# A nanobody against the Enterococcus toxin RelE

A tyrosine stands out from a helix of RelE, an addiction module toxin from Enterococcus, with aliphatic side chains and lysines nearby. This surface is the site for a nanobody whose residues are swapped in successive steps, each compared with the best design so far, called the parent. All structures and outcomes here are model predictions, untested by experiment.

Target sequence: MACRVHVYEDSQGKSEIKEWIQQMNKSSSKMDKSILKKLYFQVGRLESEGFSLNEPVSKKLKGYDLYELRPVPYRIFYATFKGDEFVLLHYFYKKSNKTPQKEIEKAKNNLADWIERNGE

Starting nanobody: QVQLVESGGGSVQPGGSLRLSCVVSGYTFDWMNYGWFRQVPGKGLEWVSGIIVIVGTTYYADSVKGRFTISQDNAKNTVYLQMNSLKPEDTAMYYCAASHLGDPPDFELLYWGKGTQVTVSS

The predicted pose of the binder on its target:
């Protein structure tokens, strides 16, 4: 059974990920179009494979209830939702091999907000 | 893979209304672009309307702006085309079509439905 993948929105309906997608979709840059295609492919894999999705497309963050997708050069943190769905929480440009703690904290805060407003 | 099934076509008088539905099977609904196209027999395909489901952005051909509205119901994996103030010129076979994110907004679409007939006549 395929899994639905949601995109986080704050209490005002604003979503940095949706804005990012819209910007890339409007762009004439071949790089931006390539990133969109990577994102579509990886989300499609997440939808069809769910929890079976693993490296190199997806990685669980050790010590957190978070996972990451890798539409290089970006990363997207996501989490499980309602046991059989997922929510994309936060994206960032990966500048180095280490993920900055601020990006993890942002994703954790977005997840807490999502669950409070949409349930678990 | 992805399958698209149109419905809601039929015959109406000028000035009438119809709502077309495009039900999408498969689990990529939220993450694809959808559009409506139409074809009068013996003529080429004409783009009518499009929607980027994940962000909700809609587009319309000049010939239908103000009369047609494209919309989505993610819970039903369905895209709609509400057609108001129908004219005889709107008579055509209407097709739902889908493409991937990041593809150019041209007619190189990956998936097509079988179409539903709309006839506007007195």
């Amino acid at each position: 059974m395929a899994c639905r993948v949601h995109v986080y929105e704050d209490s005002q309906g604003k979503s940095e990920i949706k804005e990012w997608i819209q910007q890339m979709n409007k762009s004439s840059s071949k790089m931006d179009k390539s990133i969109l295609k990577k994102l579509y492919f990886q989300v499609g894999r997440l939808e069809s494979e769910g929890f079976s999705l693993n490296e190199p497309v997806s990685k669980k963050l050790k010590g957190y209830d978070l996972y990451e997708l890798r539409p290089v050069p970006y990363r997207i943190f996501y989490a499980t939702f309602k046991g059989d769905e997922f929510v994309l929480l936060h994206y960032f440009y990966k500048k180095s091999n280490k993920t900055p703690q601020k990006e993890i904290e942002k994703a954790k805060n977005n997840l807490a907000d999502w669950i409070e407003r949409n349930g678990e | 893979q992805v399958q698209l099934v149109e419905s809601g076509g039929g015959s109406v008088q000028p000035g009438g209304s119809l709502r077309l539905s495009c039900v999408v099977s498969g689990y990529t609904f939220d993450w694809m672009n959808y559009g409506w196209f139409r074809q009068v027999p013996g003529k080429g395909l004409e783009w009518v309307s499009g929607i980027i489901v994940i962000v909700g952005t809609t587009y319309y051909a000049d010939s239908v702006k103000g009369r047609f509205t494209i919309s989505q119901d993610n819970a039903k994996n369905t895209v709609y085309l509400q057609m108001n103030s129908l004219k005889p010129e709107d008579t055509a076979m209407y097709y739902c079509a889908a493409s991937h994110l990041g593809d150019p907004p041209d007619f190189e679409l990956l998936y097509w439905g079988k179409g539903t007939q709309v006839t506007v006549s007195s």

Numbering runs sequentially along each chain, without an antibody scheme. At the outset, the binder's W31, in CDR1, hydrogen-bonds to the backbone of RelE's V5 and lies against its V7, I21, L39, V43, L88 and that tyrosine, Y40. CDR2 covers the helix bearing the target's K18, I21 and Q22, while CDR3 reaches its K37 and Y40.

## D30->R

With D30->R installed, the binder is predicted to prove inferior. In the parent, this CDR1 aspartate forms a salt bridge with RelE's R4. Arginine hydrogen-bonds to the backbone of the target's V5, but brings a second positive charge close to R4, and the binder's W31 loses its own bond to V5. Repulsion plausibly outweighs the contacts gained.

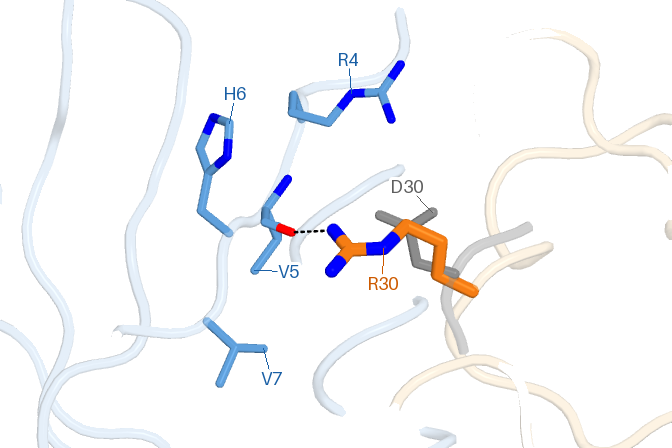
D30->R beside RelE's R4 and V5, with the old side chain in gray, the new one in orange and target residues in blue. Dashes in these pictures mark polar contacts in a single prediction; only those that persist from model to model count as bonds in the text.

## L101->Y

L101->Y leaves the nanobody a stronger binder in the model. The CDR3 leucine only grazes RelE's L36, K37 and Y40, whereas tyrosine rests against all three and K33. Its broad ring probably covers the lysine stems and neighbouring nonpolar surface more fully. The binder's H100 loses its hold on Y40, but its N33 gains a hydrogen bond there and its E108 pairs with K37. This design becomes the parent.

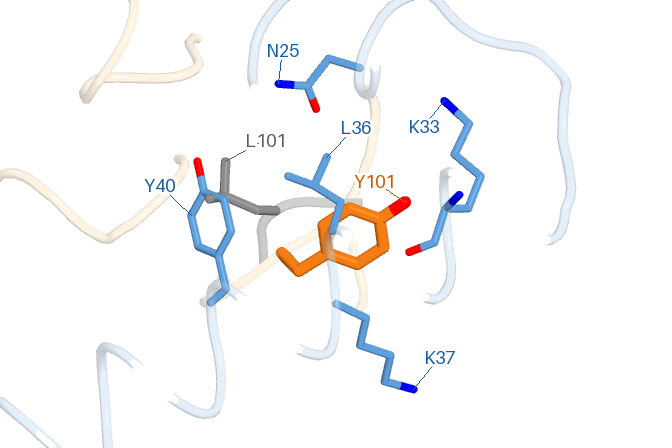
L101->Y with RelE's K33, L36, K37 and Y40.

## I52->L/D103->N

The I52->L/D103->N variant is expected to keep roughly the same affinity. In CDR2, leucine lies against RelE's N25 as isoleucine does. In CDR3, asparagine gives up the aspartate's salt bridge, which in this parent is with the target's K33, and hydrogen-bonds to the backbone of N25 instead. The exchange appears about even, and neither swap is kept.

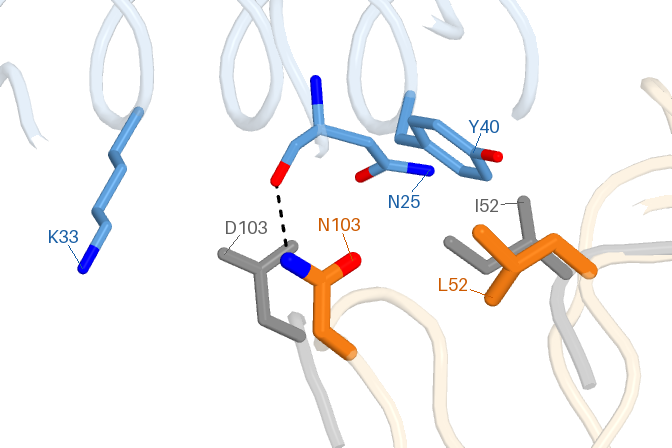
I52->L/D103->N with RelE's N25, K33 and Y40.

## V55->W

The V55->W variant, modelled with the target, appears a far weaker binder. The CDR2 valine sits against RelE's K18 and I21, but with tryptophan the complex cannot be placed reliably, so no new contacts can be described. The indole may simply be too bulky to fit against this helix. Valine stays.

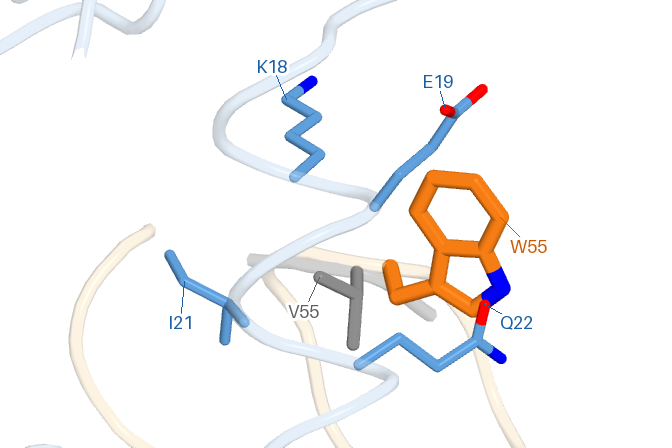
V55->W with RelE's K18, I21 and Q22.

## V55->I

With V55->I installed, the binder is computed to be superior. Isoleucine retains valine's contacts with RelE's K18 and I21 and extends to Q22. One extra carbon on the same beta-branched frame seems to add coverage without crowding. Nearby, the binder's Y59 gains a hydrogen bond to the target's N25, while its T57 loses one to Q22 and its E108 parts from K37. The swap is carried forward.

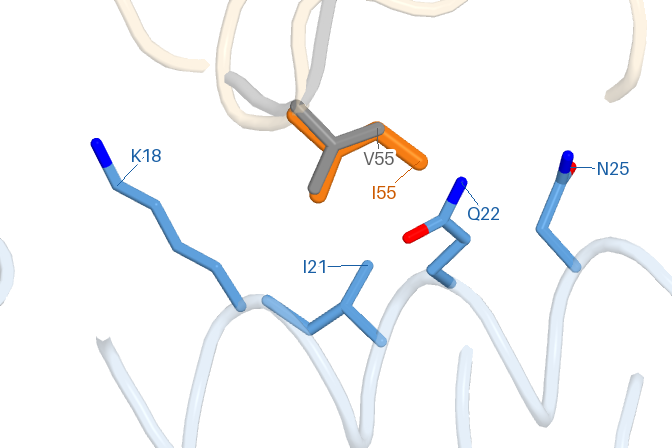
V55->I with RelE's K18, I21, Q22 and N25.

## Y27->I/I55->L

Y27->I/I55->L leaves the nanobody with weaker predicted binding. The parent's Y27, in CDR1, both leans on RelE's E47 and hydrogen-bonds to it; isoleucine has no hydroxyl and makes no lasting contact. Leucine at 55 still meets the target's K18, I21 and Q22, although the binder's W31 slips off L39. Losing the tyrosine is a plausible cause, but the two effects cannot be separated. Both swaps are dropped.

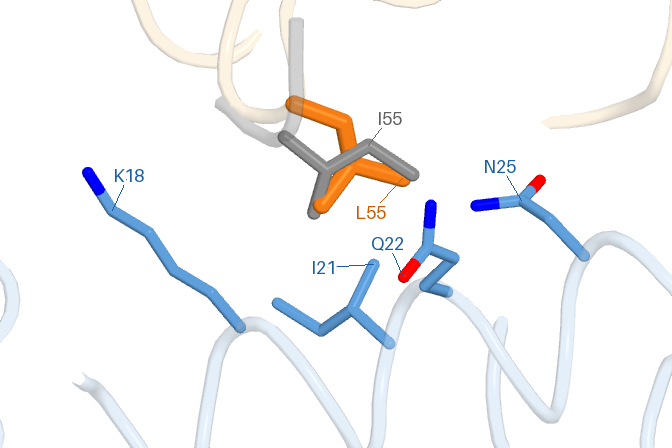
The I55->L swap with RelE's K18, I21, Q22 and N25.

## D30->G/Y101->R

The D30->G/Y101->R variant loses affinity in the prediction. In this parent, D30 only brushes RelE's R4 and V5, and glycine loses even that. Arginine at 101 replaces a ring lying on the target's K37 and Y40 with a positive charge near K37. That mismatch probably hurts, though glycine may contribute, and the parent stands.

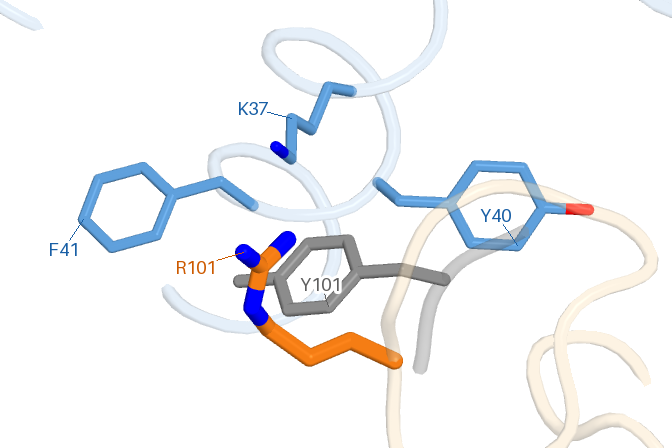
The Y101->R swap with RelE's K37, Y40 and F41.

## M32->F/H100->R

Modelled in the complex, the M32->F/H100->R variant is seemingly a stronger binder. In CDR3, histidine hardly reaches RelE's Y40, whereas the longer, positively charged arginine forms a salt bridge with its E47. Position 32, in CDR1, makes no persistent target contact with either side chain. The bridge is the visible gain, but phenylalanine could help by shaping its loop, so credit remains with the pair. Both enter the parent.

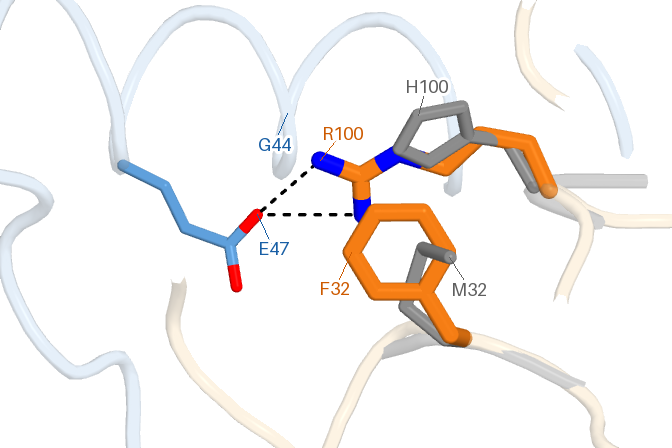
M32->F/H100->R with RelE's G44 and E47.

## D30->I/V53->A

With D30->I/V53->A installed, the binder is predicted to prove about equivalent. The D30 salt bridge to RelE's R4, present in this parent, gives way to a glancing contact with its V7. Position 53, in CDR2, stays clear of the target. The binder's Y27 and T28 gain hydrogen bonds to RelE's S48, V5 and E47, perhaps offsetting the lost bridge and some lost CDR2 packing. The parent is unchanged.

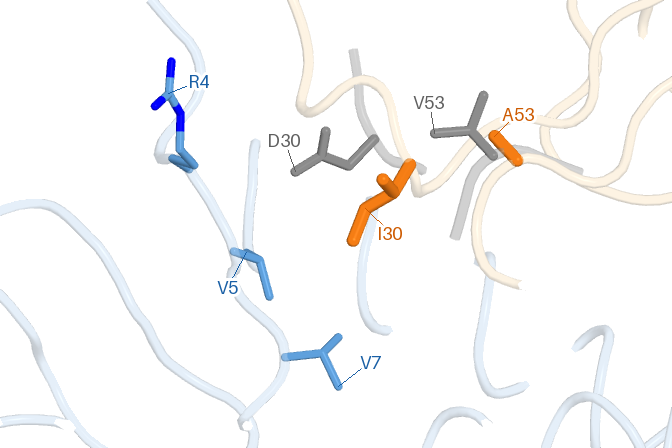
D30->I/V53->A with RelE's R4, V5 and V7.

## G102->I/P105->S

G102->I/P105->S leaves the nanobody an about equally good binder in the model. Neither original CDR3 residue holds the target. Isoleucine just skims RelE's N25, serine finds no partner, and the binder's Y101 loses contact with the target's Y40. The added nonpolar bulk apparently has little to rest on, and the pair is not adopted.

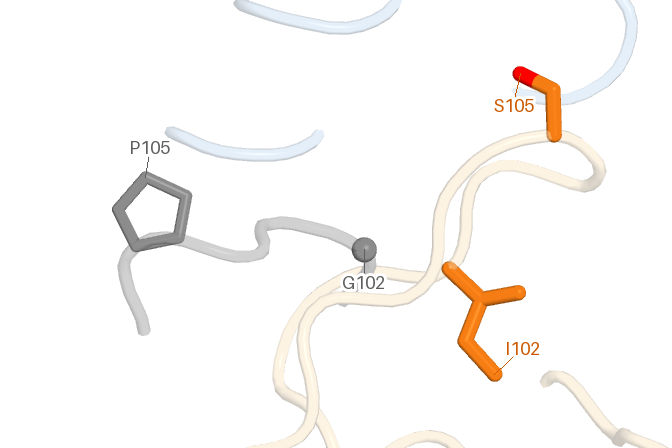
G102->I/P105->S, with no target residue close enough to draw.

## P105->T

The P105->T variant is expected to lose affinity. Neither side chain engages RelE, so direct contacts do not explain the result. Elsewhere, the binder's Y101 leaves the target's L36, and its T28 replaces Y27 against E47. An indirect shift is possible, but proline cannot be called essential, since serine is tolerated alongside G102->I. The swap is discarded.

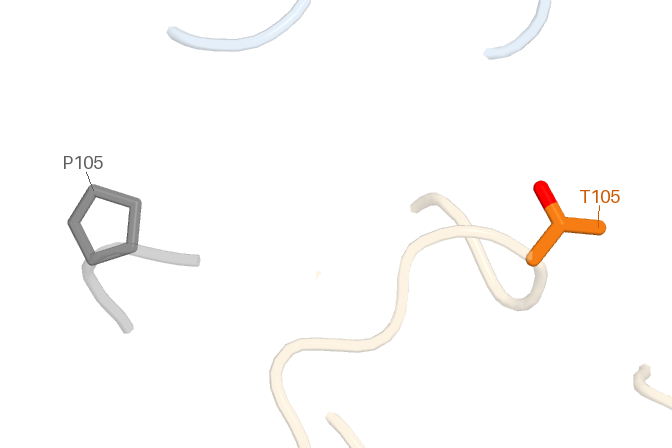
P105->T, with the old binder laid onto the new pose and no target residue close enough to draw.

## D30->V

The D30->V variant, as modelled, appears a weaker binder. Valine cannot pair with RelE's R4 and finds no substitute, while the binder's W31 loses contact with the target's L39. This single swap suggests that the salt bridge is useful, although the even result with D30->I/V53->A shows that its loss can be absorbed. Aspartate remains.

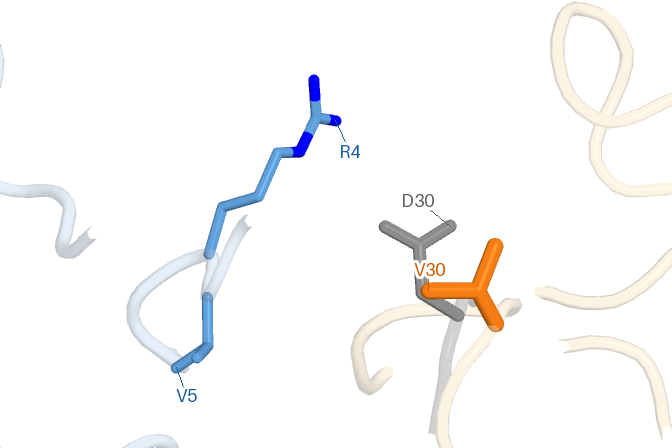
D30->V with RelE's R4 and V5.

## I55->Y

With I55->Y installed, the binder is predicted to prove far inferior. Isoleucine here spans RelE's K18, I21, Q22 and N25. Tyrosine hydrogen-bonds to N25 but abandons K18, and the binder also loses the links from its D30 to R4, I54 to V7 and Y59 to N25. As with tryptophan, a large ring seems to fit poorly, here unsettling contacts beyond its own. Isoleucine is retained.

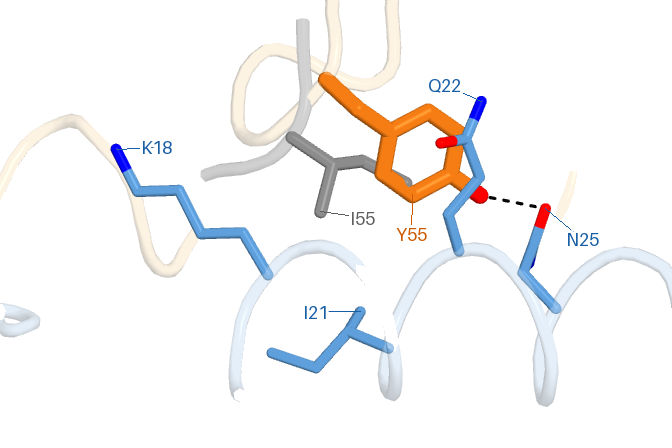
I55->Y with RelE's K18, I21, Q22 and N25.

## I55->M/D103->Q

I55->M/D103->Q leaves the nanobody a far weaker binder by prediction. Methionine keeps contact with RelE's K18 and Q22 but loses I21 and N25. Glutamine at 103 only grazes N25, where aspartate now has no stable partner. A flexible, unbranched chain at 55 may fit the helix less snugly, though neither swap is tested alone. Neither is kept.

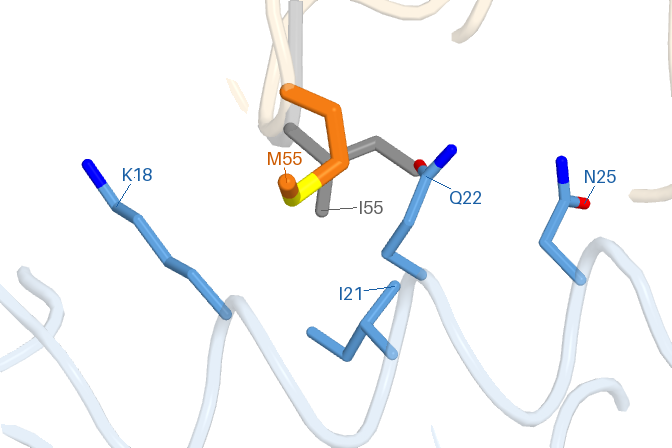
The I55->M swap with RelE's K18, I21, Q22 and N25.

## D103->G

The D103->G variant keeps approximately its computed affinity. Neither residue contacts the target consistently, so removing the side chain apparently costs little. The binder's T57 regains its hydrogen bond to RelE's Q22, while its Y101 loses contact with Y40. The parent is retained.

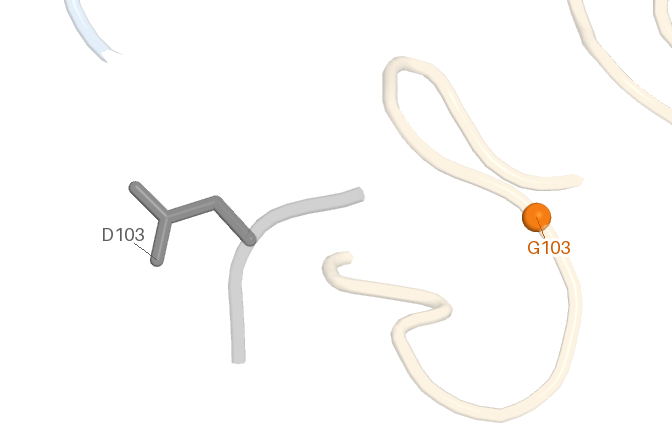
D103->G, with the old binder laid onto the new pose and no target residue close enough to draw.

## The resulting design

The best design carries M32->F/V55->I/H100->R/L101->Y. It is predicted to bind far better than the starting nanobody, with a confidently modelled interface.

Final sequence: QVQLVESGGGSVQPGGSLRLSCVVSGYTFDWFNYGWFRQVPGKGLEWVSGIIVIIGTTYYADSVKGRFTISQDNAKNTVYLQMNSLKPEDTAMYYCAASRYGDPPDFELLYWGKGTQVTVSS

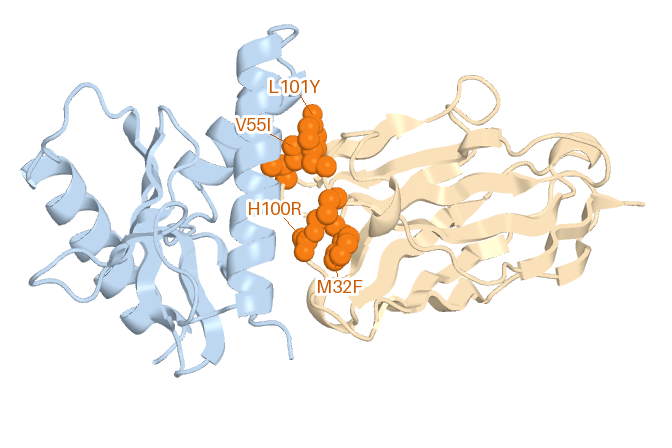
The whole final complex, with RelE in pale blue, the binder in pale orange and side chains that differ from the start as orange spheres.

## What RelE asks of a binder

The predictions favor a nonpolar centre bordered by complementary charges. The binder's W31, never itself swapped, fills that centre among the target's V7, I21, L39, Y40, V43 and L88, with the binder's I54 alongside. Binder position 55 does best with isoleucine, compact and beta-branched, against RelE's helix from K18 to N25. Position 101 favors tyrosine over leucine for covering the target's L36, K37 and Y40.

At the edges, the models favor aspartate at binder position 30, facing RelE's R4. Tyrosine at 27 and arginine at 100 suit the target's E47, although both rest on paired swaps, with R100 arriving alongside F32. Binder positions 102 and 103 offer little gain in the variants tried.

The predictions argue against large aromatic rings at 55, against threonine at 105, and against positive charges facing the target's R4 or K37. Methionine or leucine at 55 is also suspect, though each appears only in a pair.